# Mutating a minibinder against a Streptomyces oxidoreductase

A phenylalanine sits in a loop of our target, a molybdopterin-dependent oxidoreductase from Streptomyces. It is the only phenylalanine at a site made largely of small or aliphatic residues and arginines.

Target sequence: MGVRASPYSGTGEAEGGRRAMSGASGTARTGRCVELCGETGEPARLTVAELAGGWPEQRAEVIFDCATSGPRHHTFTGPLLRDVLLGALPGAVPATRKDRAGRLLVVAGADGHRAVLAWAEVDEEFRYAPVLLAVRLDGALLDAPHLVVPADRCGARYVSAVTGVRLVRPGLPVAAGEERLVSGAG

Starting minibinder, 65 residues: MNPYYYLVQAAKYADDEFTEQLIEVLEEYLEEDNNPDEEEIKSAISYLRRKLEYNRRKKKKKGGR

Predicted starting complex, target first:
Amino acid sequence: MGVRASPYSGTGEAEGGRRAMSGASGTARTGRCVELCGETGEPARLTVAELAGGWPEQRAEVIFDCATSGPRHHTFTGPLLRDVLLGALPGAVPATRKDRAGRLLVVAGADGHRAVLAWAEVDEEFRYAPVLLAVRLDGALLDAPHLVVPADRCGARYVSAVTGVRLVRPGLPVAAGEERLVSGAG
Amino acid sequence: MNPYYYLVQAAKYADDEFTEQLIEVLEEYLEEDNNPDEEEIKSAISYLRRKLEYNRRKKKKKGGR
């Protein structure tokens, strides 16, 4: 790690609160955090403000059908999920194409909703689809990021108020009582 | 290539428990009315179910339970 990590990484404060990346410096974070986990190592924790300031902003315009008011256009902005994970979890994404093809992303929301994506969906050597950890909706800053999947043709994999993103290798044992896919959107 | 192809490829060597949980997630996506990806999702589920059947047969042949 250089003098400061490129993104405001949530890999905790380095020894003694030396995280030069935080816009809020080394003080206690306010607001909600998203936890980002690889297979091993320390999770990263990022606030909406850190997500908004730490990566290039992307924009996605999507249409939702509302049962009472019909189709509604919405504009989301925020960083690409791929960019956030590459920056916040250095070394977690495998170097080889074959290994990357065997990884999944499990995205959990505050209400218990979950989405599953393949890492290959966002990887530039594969599908290279834009997927956002959106921090704004129609210009307004969100209190927690939203998972936005503009290439999907329906909203099944959108997640409000994301609390966690885990990069997983299927079949790798997890701690007892930690179920990555159990009762996801169910 | 549709996203469900990539999910299946990533789960190719998953153990049976993970595979069963992934099938449940994919079946939940089918509950959405007018899901435009219905055929792709059904194809992914079919693949994963065949994988489970193959694994069960191998365990039986090798003396597994």

All structures and binding effects here are computed predictions, not experimental findings. Each mutant is compared with its parent, the best design so far, and its mutations are discarded unless it takes that place.

## D15R and F18H

The binder's loop residue D15 touches target G171, and its F18, in helix 2, contacts target L104, P170 and L181. The pair is predicted to weaken binding. R15 forms a salt bridge with target E179, while H18 hydrogen-bonds to the P170 backbone but leaves L104. The polar gains apparently do not repay the lost hydrophobic contact.

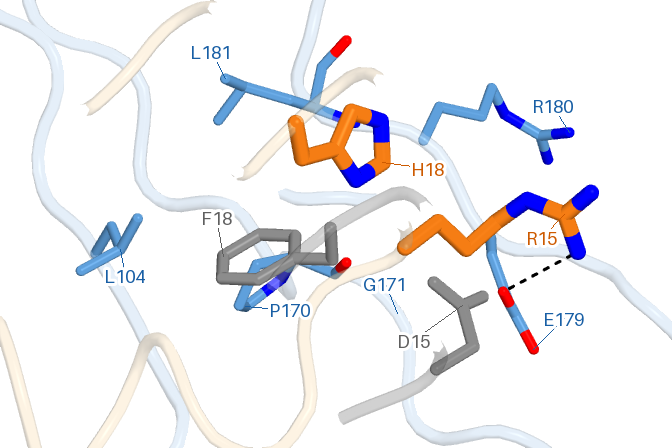
F18H and D15R near target L104, P170 and E179, with old side chains gray, new ones orange and target residues blue. Here and below, any dashes link polar atoms that lie close in one sampled model; the text follows the consensus of the predictions, so the two can differ.

## L7F and L22M

L7, in helix 1, rests on the target strand V116–A118; L22, in helix 2, grazes target V116 and L181. Following these mutations, the complex shows severely impaired predicted binding. No reliable pose emerges, so crowding by the new ring is only a guess.

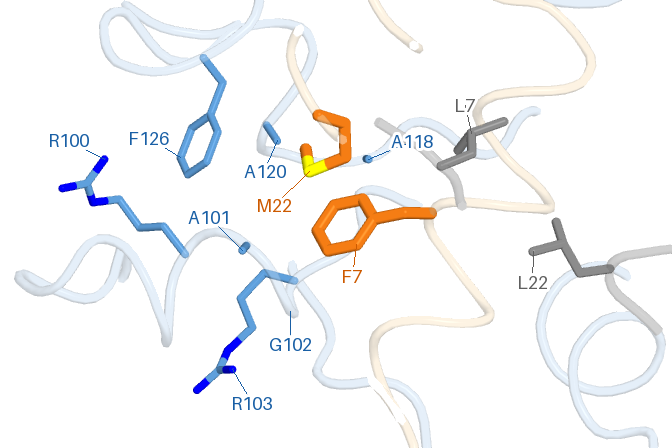
L7F and L22M, with target R103, A118 and F126.

## Y6F and L7W

Y6 lies against target A120, E121, F126 and R127, and L7 against the strand. For this mutant, predicted affinity declines. F6 keeps only A120 and F126; W7 hydrogen-bonds to the V116 backbone but loses L117 and A118. The indole may be too bulky to settle here.

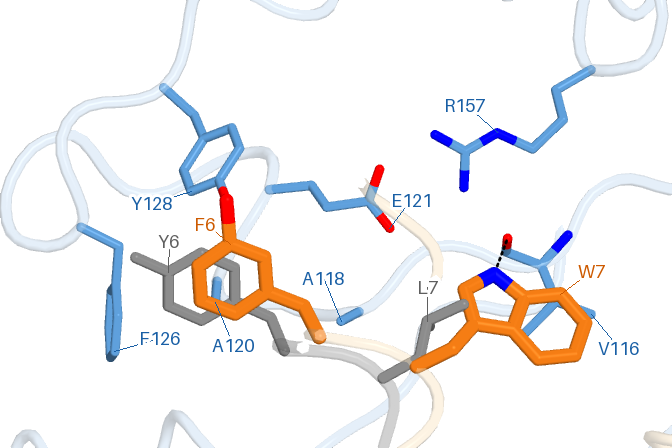
L7W and Y6F near target V116, A120 and F126.

## Y6K and Q21H

Y6 contacts the target's F126 patch, and Q21, in helix 2, touches target L181. These mutations greatly weaken modelled binding. K6 only brushes target A118, A120 and E121, and H21 finds no lasting partner. A flexible lysine probably cannot replace the ring's broad surface.

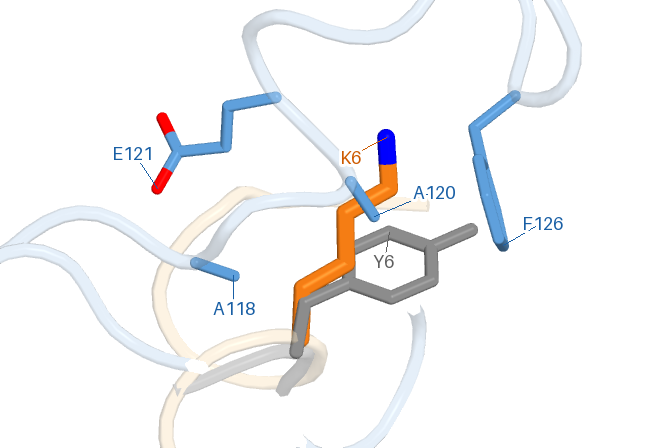
Y6K beside target A120, E121 and F126, with the binders superposed.

## P3E and Y29V

P3 touches target E121, R127 and R157. Y29, in helix 2, contacts target A156 and R157 and hydrogen-bonds to the V116 backbone. With both replaced, predicted binding is badly impaired, and the binder cannot be placed with confidence. Valine cannot make that hydrogen bond, though E3 may share the blame.

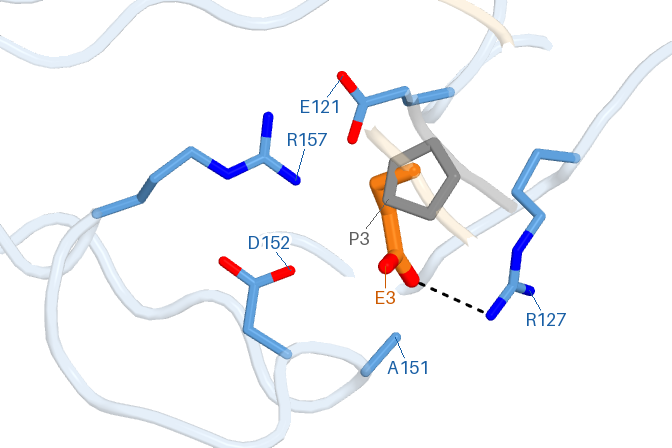
P3E near target E121, R127 and R157.

## Y6F and A10D

Y6 meets the target around F126; A10 sits against target G102 and L104, with a backbone hydrogen bond to A101. Predicted affinity falls steeply. The pose shifts, F6 loses A120 and F126, and D10 retains only L104. A carboxylate probably suits this close, nonpolar contact poorly.

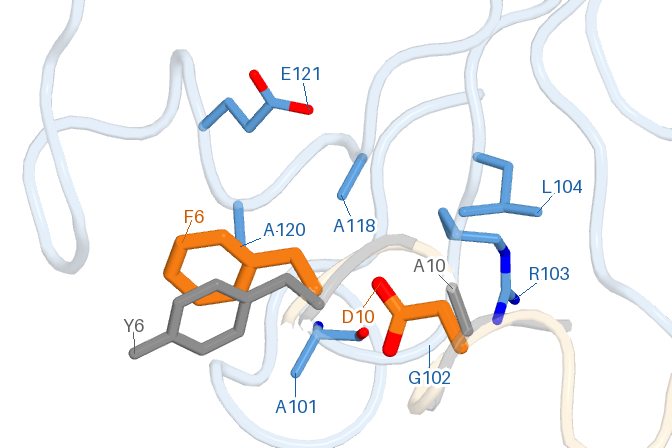
A10D and Y6F near target G102, L104 and E121, with the binders superposed.

## L7F and A10Q

L7 contacts the target strand, and A10 lies one turn along, against target G102 and L104. The mutations are predicted to weaken binding greatly, leaving no trustworthy pose. Both add bulk to the same helix face, which may lack room.

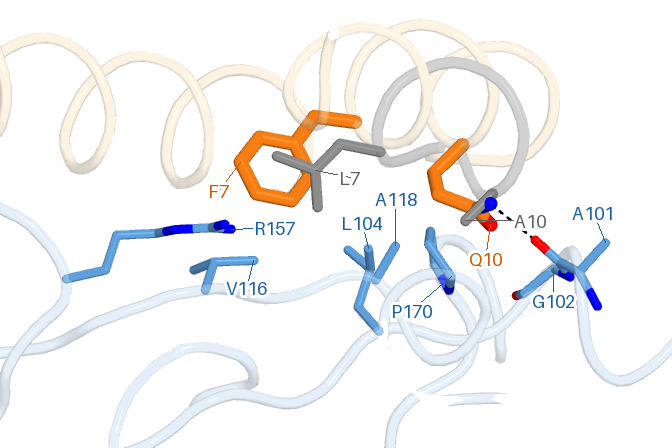
L7F and A10Q near target G102, L104 and V116.

## Y6Q and Y29V

Y6 touches target F126 and its neighbors, while Y29 bonds to the target's V116 backbone. Without these tyrosines, the complex shows far poorer computed binding and no dependable pose. Two anchors may have gone at once.

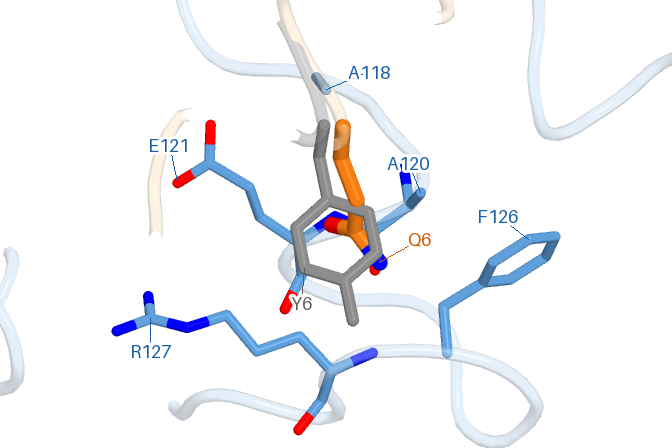
Y6Q overlaid on the parent's pose, near target E121, F126 and R127.

## L7I and E32F

L7 lies on target V116–A118, and the binder's loop residue E32 skims target C154–A156. For this mutant, predicted affinity improves. I7 keeps the strand contacts and adds target L104, while F32 settles on G155 and A156. Binder E28 and Y29 also gain polar contacts with target R114. Better nonpolar fit is plausible, though neither mutation is tested alone. This mutant becomes the parent.

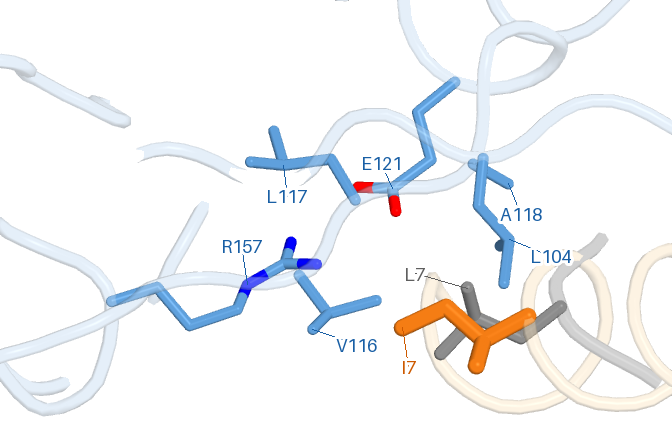
L7I beside target L104 and V116–A118.

## I7M and Q21Y

I7 touches target L104 and the strand; Q21 now touches target V182. The pair leaves predicted binding essentially unchanged. M7 keeps only V116, while Y21 reaches target V106 and R114, so losses and gains may cancel.

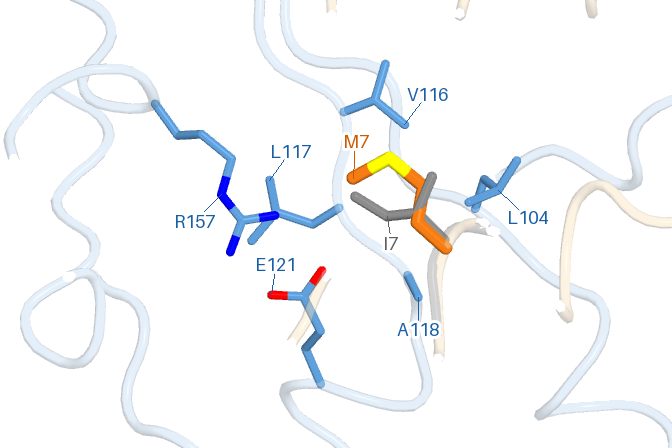
I7M beside target L104 and V116–A118.

## P3G and A14F

P3 contacts target E121 and R157, and A14, in the binder loop between the helices, touches target P170. Following these mutations, the complex shows improved predicted binding. G3 makes little contact, but F14 spreads over target L104, V168, R169 and P170. Binder Y4 and Y13 also join the interface. Covering this largely hydrophobic patch probably helps, though the glycine may contribute too. The new parent carries both, along with L7I and E32F.

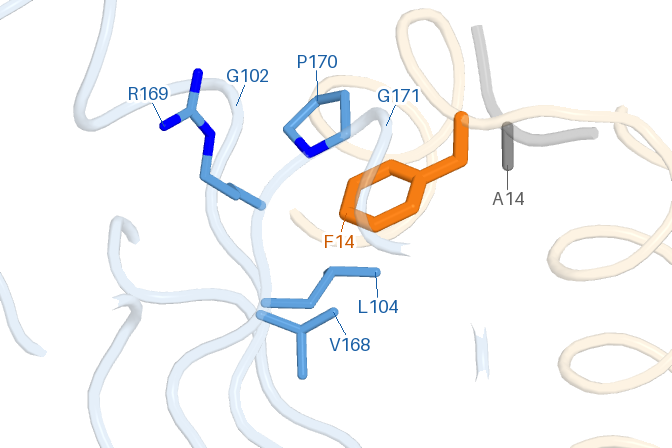
A14F near target L104 and V168–P170.

## E28D and N35H

E28, in helix 2, grazes target S183, and loop residue N35 touches target C154. Modelled affinity declines. D28 has no stable contact, and H35 still touches C154. Binder Y4 and Y29 lose contacts with target R157 and H113, respectively, but the cause is unclear.

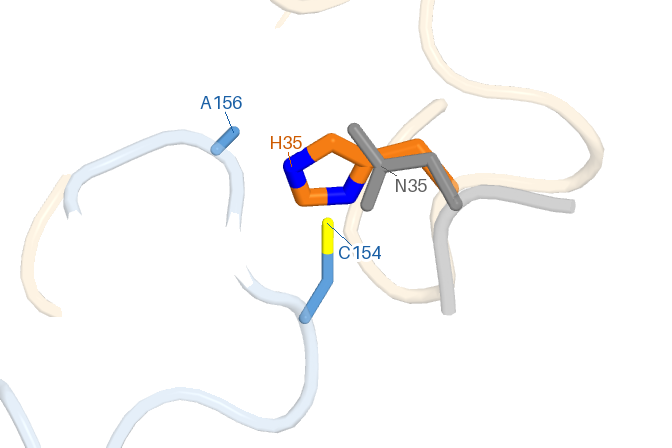
N35H near target C154 and A156.

## G3K and L22M

G3 lies lightly against target E121, R127 and R157, and L22 contacts target V116. These mutations sharply weaken predicted binding. K3 reaches target A151 and D152 but approaches the like-charged R153. M22 adds target L181, yet binder I7 and A10 lose target L104. Repulsion or disturbed packing could be responsible.

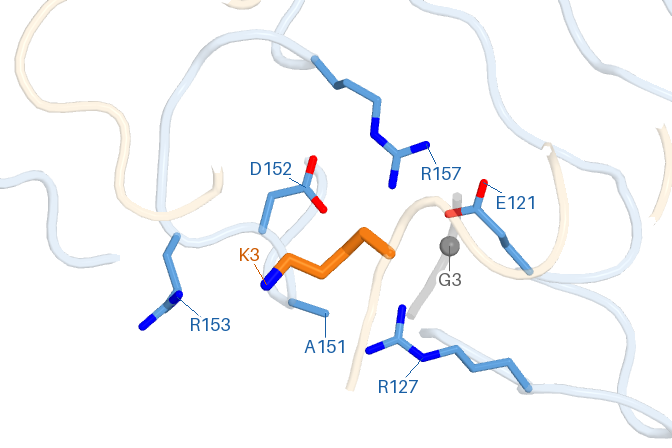
G3K near target D152, R153 and R157.

## L22N and N35F

L22 rests on target V116, and N35 on target C154. After these mutations, predicted binding is severely impaired, with no credible pose. Asparagine may disrupt nonpolar packing, or the ring may crowd the target loop.

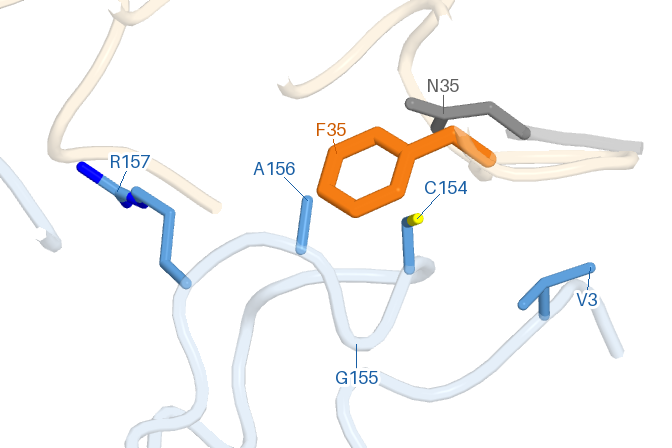
N35F overlaid on the parent's pose, near target C154–A156.

## F18N and Y29L

F18 covers target L104, V168 and L181. Y29 contacts target H113, A156 and R157 and hydrogen-bonds to the backbones of R114 and V116. For this mutant, computed affinity declines. N18 only grazes target R169; L29 keeps A156 and R157 but neither hydrogen bond. As with valine at 29, the missing hydroxyl is a likely cost.

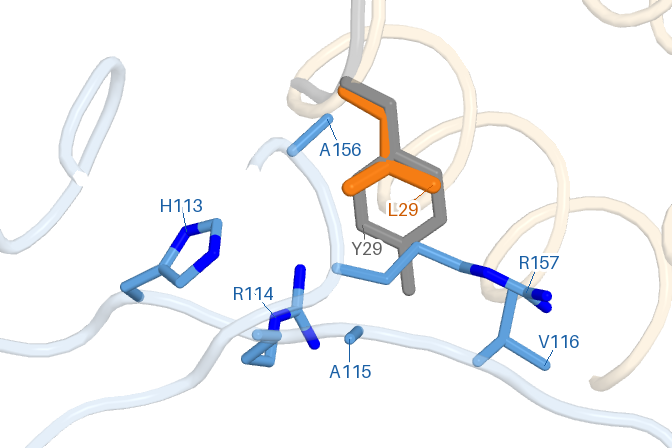
Y29L near target R114, V116 and R157, with the binders superposed.

## Q21E and F32A

Q21 touches target L181 and V182, and F32 contacts target A5 and C154–A156. The pair leaves predicted binding about the same. Neither new residue holds a contact, which suggests that F32 is dispensable here and cautions against crediting it with the earlier gain.

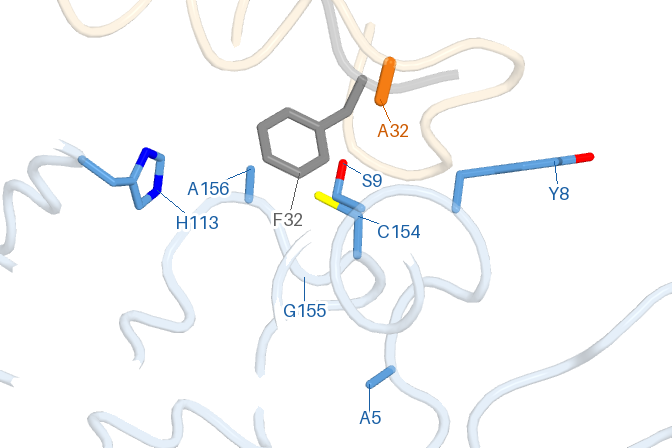
F32A near target A5 and C154–A156.

## Y4L and F32E

Y4, in helix 1, lies on target R157, and F32 on target A5 and C154–A156. Following these mutations, the complex shows impaired modelled binding. L4 loses steady contact, and E32 only skims A5. Since alanine at 32 is tolerated, the cost may come from losing Y4 or restoring a charge.

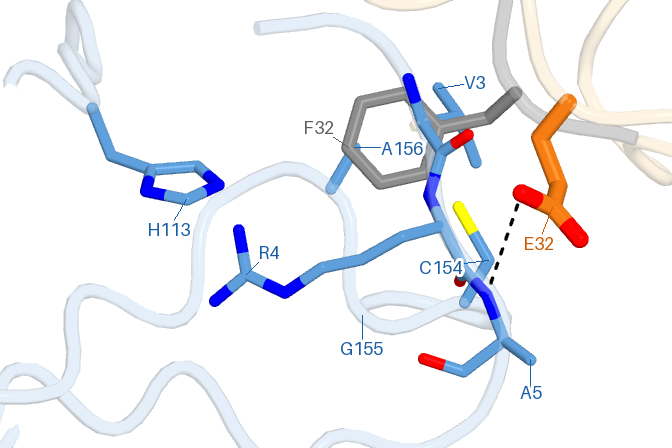
F32E near target A5 and C154–A156.

## F18R and P36K

F18 contacts target L104, V168 and L181. Loop residue P36 touches target R153 and C154, and its backbone hydrogen-bonds to R153. Predicted affinity holds steady. R18 moves to target V174, K36 keeps the hydrogen bond, and binder E28 regains a salt bridge with target R114. These may offset the lost ring, which is evidently not essential in this context.

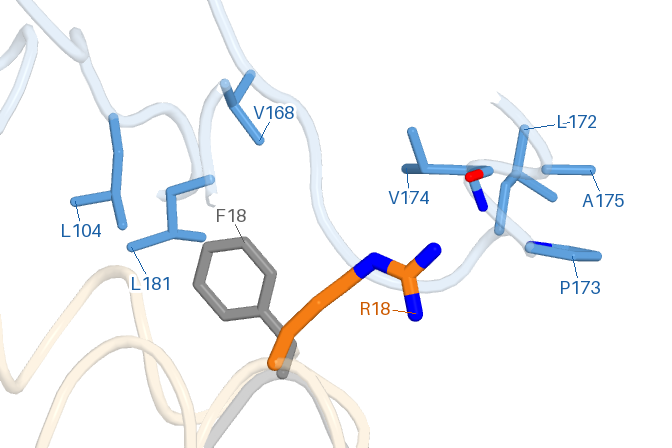
F18R near target L104, V174 and L181.

## What this target wants

The best design carries P3G, L7I, A14F and E32F. It has a confidently modelled interface and is predicted to bind far better than the start.

Final sequence: MNGYYYIVQAAKYFDDEFTEQLIEVLEEYLEFDNNPDEEEIKSAISYLRRKLEYNRRKKKKKGGR

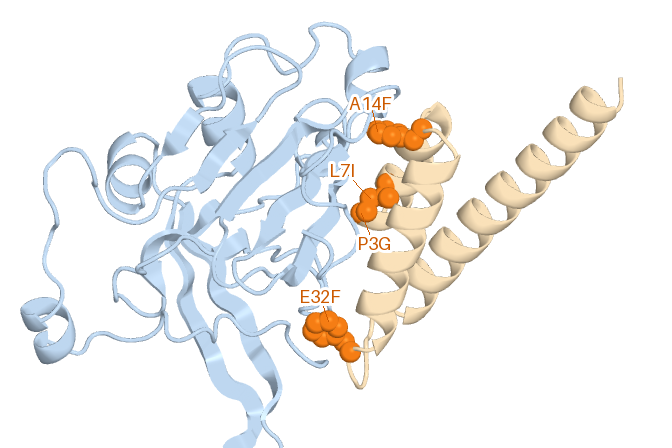
The final complex, with the target pale blue, the binder pale orange and side chains that differ from the start as orange spheres.

The predictions favor nonpolar coverage of target L104, V116 and V168–P170: an aliphatic residue such as isoleucine at binder position 7, a small alanine at 10, phenylalanine at 14 and leucine at 22. They also favor tyrosine at 6, against target F126, and at 29, where it hydrogen-bonds to the target strand's backbone. Y4 and N35 appear worth keeping.

Binder positions 21, 32 and 36 allow some variation, and 18 accepts arginine, although mutants with histidine or asparagine there fare worse. The predictions argue against rings at 7, larger polar residues at 10, charges at 3, and replacing Y6, L22 or Y29. Because every mutation comes paired with another, these preferences remain inferences.